A methionine on one helix, with an aspartate, a histidine and a leucine on the neighbouring turns, marks this site on a DUF3077 domain-containing protein from Pseudomonas. The binder is a nanobody of 113 residues. All structures here are models, so every effect on binding is a prediction rather than a measurement.

Target sequence: MGNEIPADHGQLGWTVGACTFMEGATKGTRLFRVEPGNCANHAMEQASVLLDSARRASFIGVMDNEPVLVWASHYLSDMAKALMDDAHMGILKKV

Starting nanobody: QVQLQESGGGLVQAGGSLRLSCAASGNISSISIMGWYRQAPGKEREFVAAINSSGNADYADSVKGRFTISRDNAKNTVYLQMNSLKPEDTAVYYCASTLKKYWGQGTQVTVSS

Structure prediction before any mutation:
């Protein structure tokens, strides 16, 4: 099923494309950037999903001694933070 | 409660530079993204720049390439380095945080031609 873009979500703002994540090979660079122009509400909803996945991965990784899941939590939270901050910047920029 | 205090404004000739500071105090654990806004006489307040805790920054098109926002998380202070100033940059500059819930008192920047 395709995406549904609620008309009211764009009223809060849009992602600005300023925030990056996942360390690059050169100091101060990153491998990914939040794509600008996404509805801030949608971006924040996706950040919440990423954080829930990160929370579950960290719990299982510790409880079951699965280091790969702890690493997954790190990557998911890095992504979620960049997405949340980028959406937040969009909200601050509007008006 | 968060208190924001701007400083560094003043009178400068066109082409000159100023550095503004915004120091945050109070319940600063609630601060993630900080921004600068400005308001010229008779105009609406407009966005200038914002920065997150990781140093990612965004700018209004009108200041891109001339202004640089930076932050010292240890001091809870955000800076706005303003270079190549133009008369149209004349305004009261405000620091804001927390979805624009907290604002500083403003600092006047005047750029003479």

Numbering is sequential along each chain, not by an antibody scheme. At the start, the nanobody's Ile33 lies against target Asp85, His88, Met89 and Leu92, while its CDR2 reaches target Lys81, Asp85, Lys93 and the loop around Ala18. Its framework Tyr37 hydrogen-bonds to the backbone of target Leu92, and Phe47 rests on target Lys93. Each mutant is built on the best design so far, the incumbent, and compared with it.

## Positions 53 and 58

What happens when Ser53Ala and Asp58Leu replace two polar CDR2 side chains? Computed binding goes down. Ala53 cannot keep serine's hydrogen bond to target Lys81. Leu58 touches target Val16, Met89 and Lys93 but forfeits aspartate's salt bridge to that lysine. The nanobody's Tyr59 also loses its backbone hydrogen bond to Lys93, while its Leu99 gains one to target His88. Either change could be responsible.

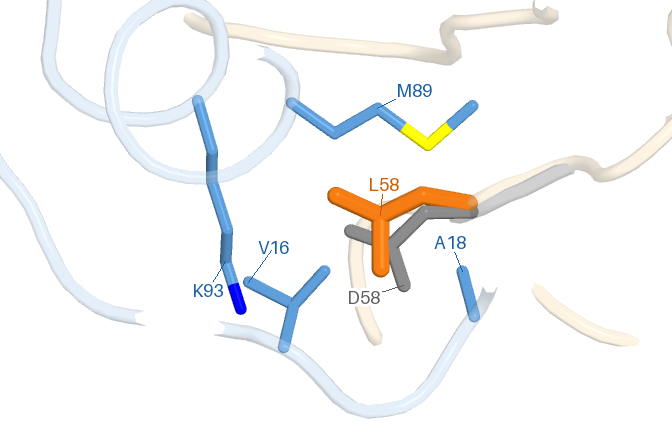
Asp58Leu beside target Val16, Ala18, Met89 and Lys93, with the old side chain gray, the new one orange and the target's residues blue. Throughout, dashed lines are the polar contacts of just the one model drawn; the text follows the consensus of the predictions, so the two can differ.

## An amide at 53

How does Ser53Asn fare? The change is computed to be favorable, and this mutant becomes the incumbent. Asparagine hydrogen-bonds to target Lys81 just as serine did. Its longer reach may suit that bond, but the contacts alone do not explain the gain.

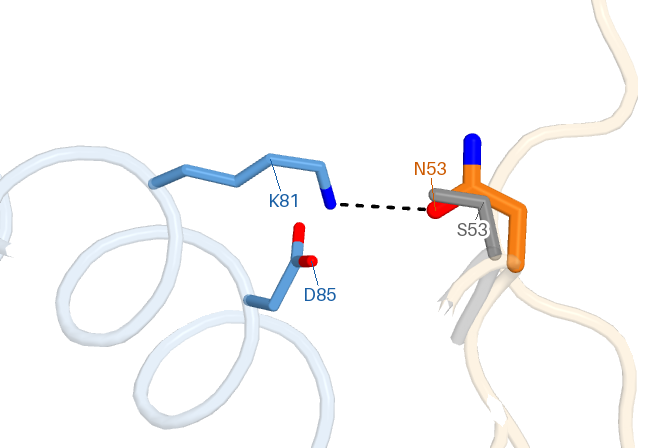
Ser53Asn with target Lys81 and Asp85.

## Arginine at 56

Does Asn56Arg suit the spot where CDR2 meets the target's loop? The mutant is inferior by the score. Asparagine rested against target Ala18 and Cys19. Arginine keeps Cys19 and hydrogen-bonds to the Ala18 backbone, but brings its positive charge near target Arg33. Repulsion may outweigh both that bond and the added packing of the nanobody's Leu99 on target His88 and Ile91.

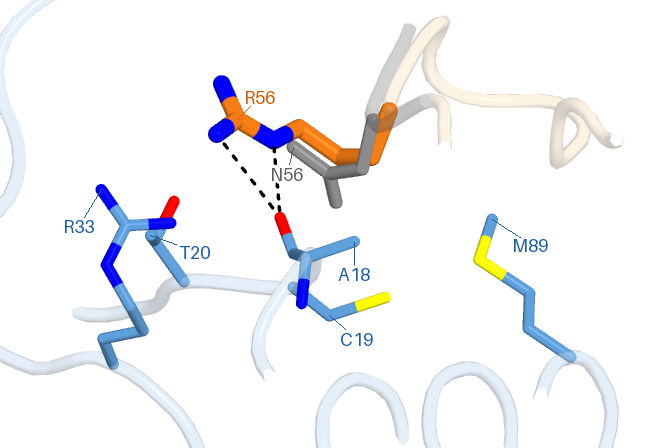
Asn56Arg near target Ala18, Cys19 and Arg33.

## Two CDR2 asparagines

What about Asn52Thr together with Asn56Asp? The pair is computed to be unfavorable. Thr52 still touches target Asp85 and Met89 but lacks asparagine's hydrogen bond to Asp85, while Asp56 keeps the contacts with target Ala18 and Cys19. Elsewhere on the nanobody, Ser54 gains a bond to target Lys81 and Ile33 loses touch with Asp85. The missing bond at 52 is a plausible cause, though neither change is tested alone.

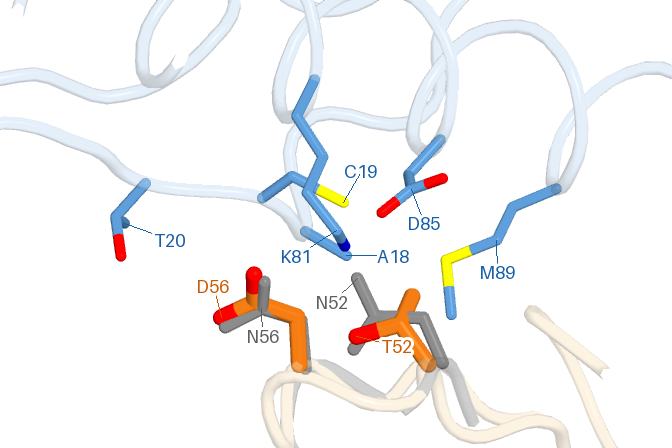
Asn52Thr and Asn56Asp with target Ala18, Cys19, Asp85 and Met89.

## Leucines at 33 and 58

Can Ile33Leu in CDR1 work alongside Asp58Leu? Computed binding goes down sharply. Leu33 keeps target His88, Met89 and Leu92 but no longer reaches Asp85. Leu58 again trades the salt bridge with target Lys93 for nonpolar contact, and the nanobody's Tyr59 loses its bond to that lysine. Shape and charge pairing may both suffer.

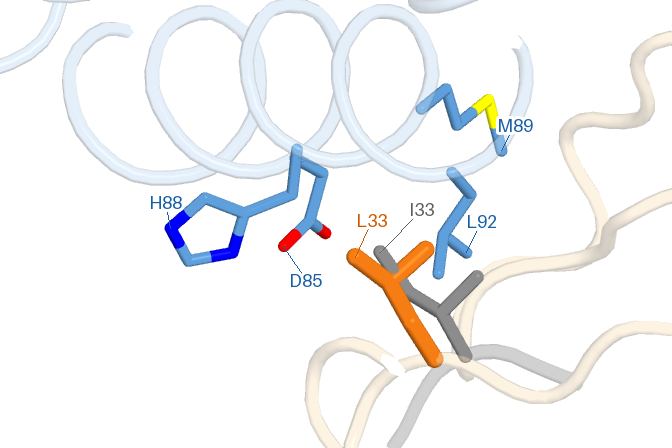
Ile33Leu against target Asp85, His88, Met89 and Leu92.

## A ring at 33, a hydroxyl at 58

What follows from Ile33Phe with Asp58Ser? This mutant is far inferior by the score. Phenylalanine touches the same four target residues as isoleucine. Ser58 exchanges target Val16 and the salt bridge for contact with Met89, and the nanobody's Lys64 now sits near the like charge of target Lys93. Other contacts shift both ways. Removing the acid between positive charges may be costly, but the ring could share the blame.

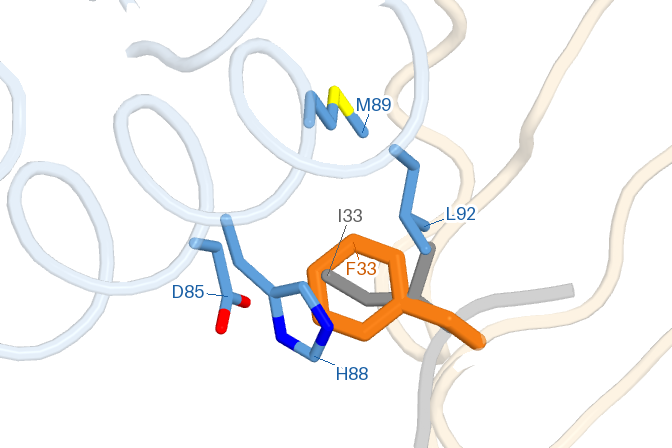
Ile33Phe against target Asp85, His88, Met89 and Leu92.

## Glutamine at 33

How does the site take Ile33Gln? The change is computed to be strongly unfavorable. The model finds no reliable placement for the nanobody, so there are no new contacts to read. A polar amide is probably a poor substitute for isoleucine against target Met89 and Leu92.

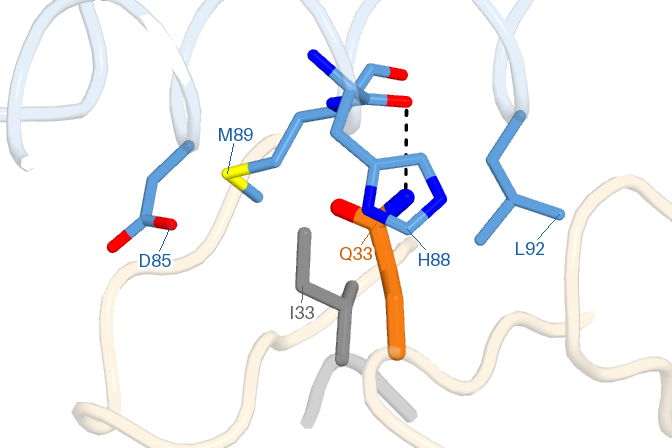
Ile33Gln with target Asp85, His88, Met89 and Leu92.

## Leucine at 50

What does Ala50Leu do at the start of CDR2? Computed binding goes up, and the change is carried forward with Asn53. Alanine only grazed target Met89, whereas leucine settles against Met89, Leu92 and Lys93, apparently filling spare room beside a nonpolar surface. The nanobody's Ser32 also gains a hydrogen bond to target Asp85. The gain comes even though its Tyr59 lets go of Lys93 and its Lys100 of Leu92.

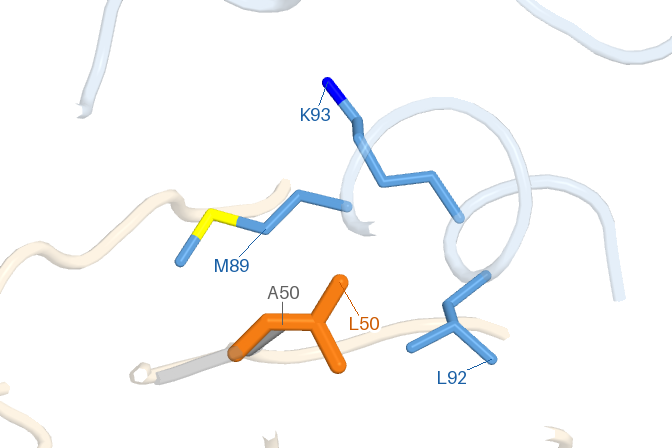
Ala50Leu with target Met89, Leu92 and Lys93.

## Leucine alone at 33

How does Ile33Leu do without a second change? It is inferior to the incumbent by the score. Again the contact with target Asp85 goes, while His88, Met89 and Leu92 remain. Both side chains are hydrophobic and equal in size, so isoleucine's branch next to the backbone probably gives the better fit.

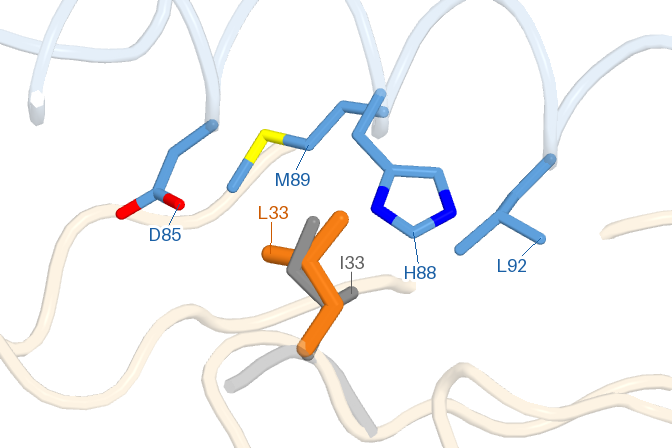
Ile33Leu beside target Asp85, His88, Met89 and Leu92.

## Tryptophan at 51

What comes of Ile51Trp in CDR2? Computed binding goes down a long way. Old and new side chains both just brush target Met89, and the nanobody's Ser32 loses its bond to target Asp85. Direct contacts explain little here, but the bulky ring may disturb the nanobody's own packing.

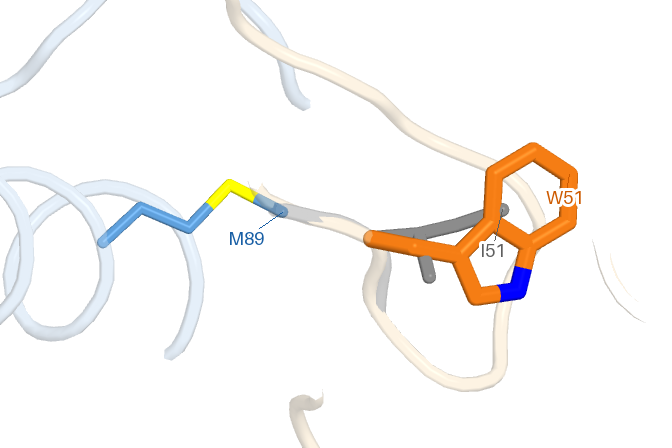
Ile51Trp near target Met89.

## Proline at 33

Is Ile33Pro a match for the helix face? It is computed to be highly unfavorable, with no trustworthy model of the complex. Proline is nonpolar, but it constrains the backbone and probably cannot cover target His88, Met89 and Leu92 as isoleucine does.

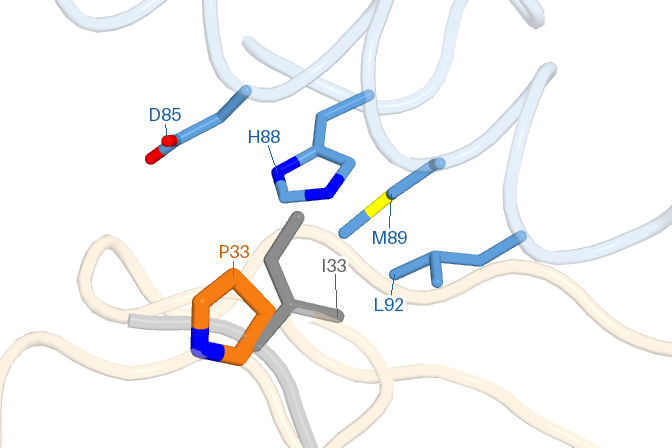
Ile33Pro, laid onto the earlier design's pose, with target Asp85, His88, Met89 and Leu92.

## Methionine at 52

Where does Asn52Met lead? The mutant is much inferior by the score, and its position on the target is uncertain. Asparagine touched target Met89 and hydrogen-bonded to Asp85. Methionine's side chain cannot donate that bond, which, along with the threonine mutant, suggests that the acid needs a well-placed partner here.

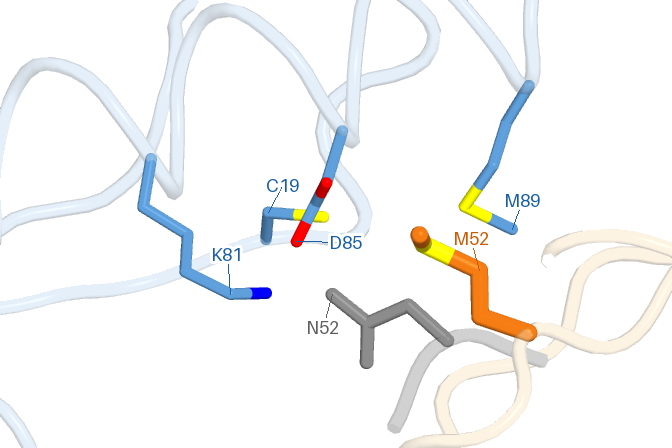
Asn52Met with target Cys19, Lys81, Asp85 and Met89.

## Tryptophan at 56

How does Asn56Trp sit with the target's loop? Computed binding goes down steeply, and no dependable arrangement of the two proteins emerges. The ring may be too large for the space asparagine occupies against target Ala18 and Cys19.

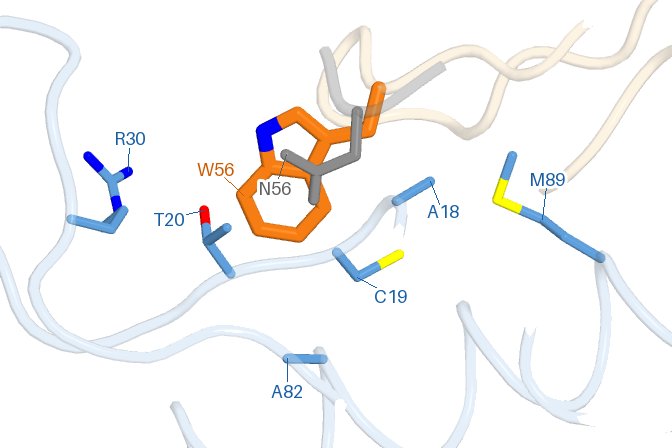
Asn56Trp near target Ala18, Cys19, Thr20 and Arg30.

## Positions 56 and 99

What if Asn56Lys is paired with Leu99Ile in CDR3? The combination is computed to be very unfavorable. Lys56 keeps target Cys19 and hydrogen-bonds to Thr20 but gives up Ala18. Leu99 only skimmed target Leu92, and Ile99 is just as marginal against His88 and Leu92. The nanobody's Ser32 loses its bond to target Asp85. As with arginine, a long positive side chain may suit 56 poorly, though the two changes cannot be separated.

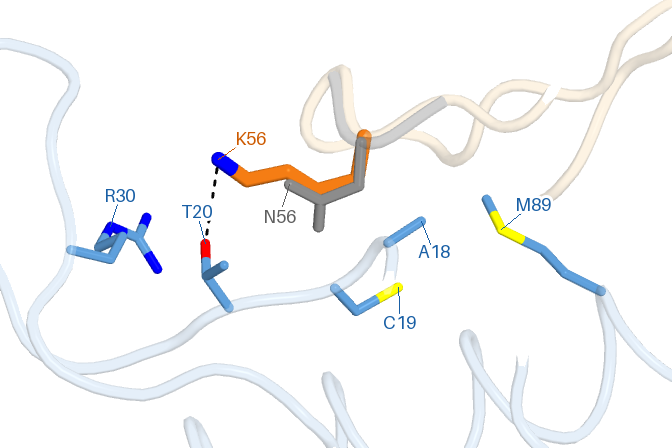
Asn56Lys with target Ala18, Cys19, Thr20 and Arg30.

## Positions 32 and 98

What is the effect of Ser32Asn in CDR1 with Thr98Ser in CDR3? The mutant is superior by the score, and both changes join the incumbent. Ser32 bonded only to target Asp85, whereas Asn32, whose amide both donates and accepts, bonds to Lys81 too. Thr98 lay against target His88, but Ser98 has only faint contact with His88 and Leu92. The nanobody's Ile33 also leaves Asp85. The extra bond may help, but the credit belongs to the pair.

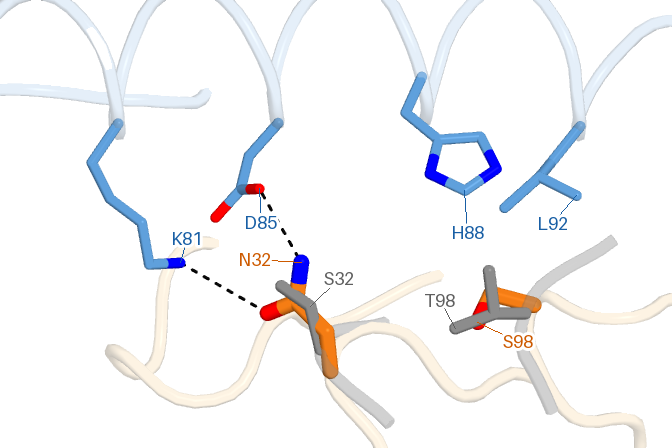
Ser32Asn and Thr98Ser with target Lys81, Asp85, His88 and Leu92.

## Alanine at 54

Does Ser54Ala in CDR2 matter? Computed binding stays about level, and the incumbent remains. Serine hardly reached target Lys81, and alanine makes no lasting contact. The nanobody's Asn32 loses its bond to Lys81 at no evident cost, a reason not to lean too heavily on that bond as an explanation.

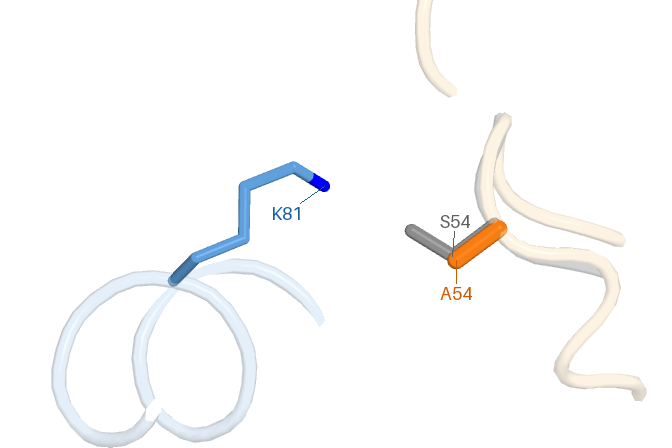
Ser54Ala near target Lys81.

## What this target wants

The best design carries Ser32Asn, Ala50Leu, Ser53Asn and Thr98Ser. It is far superior to the start by the score, and its interface is predicted with confidence.

Final nanobody: QVQLQESGGGLVQAGGSLRLSCAASGNISSINIMGWYRQAPGKEREFVALINNSGNADYADSVKGRFTISRDNAKNTVYLQMNSLKPEDTAVYYCASSLKKYWGQGTQVTVSS

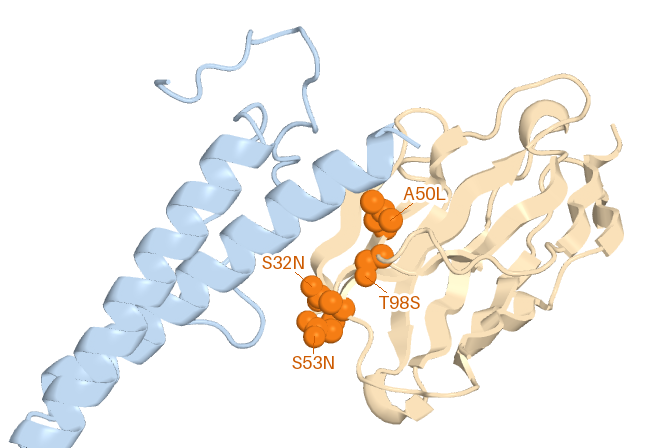
The final complex, with the target pale blue, the nanobody pale orange and the side chains that differ from the start as orange spheres.

The predictions favor a snug hydrophobic center. The nanobody's Ile33 covers target His88 and Leu92, and its Leu50 covers Met89 and Leu92. Beside them, Tyr37 bonds to the backbone of target Leu92, Lys100 lies against that leucine, and Phe47 meets target Lys93.

Around this center they favor compact polar side chains: asparagines at 32, 52 and 53 for target Lys81 and Asp85, and another at 56 against target Ala18 and Cys19. Aspartate at 58 pairs with target Lys93, and every mutant lacking it fares worse, although each carries a second change.

The models argue against replacing Ile33, even with leucine, against tryptophan at 51 or 56, against a long positive side chain at 56, and against giving up the bond from 52 to target Asp85.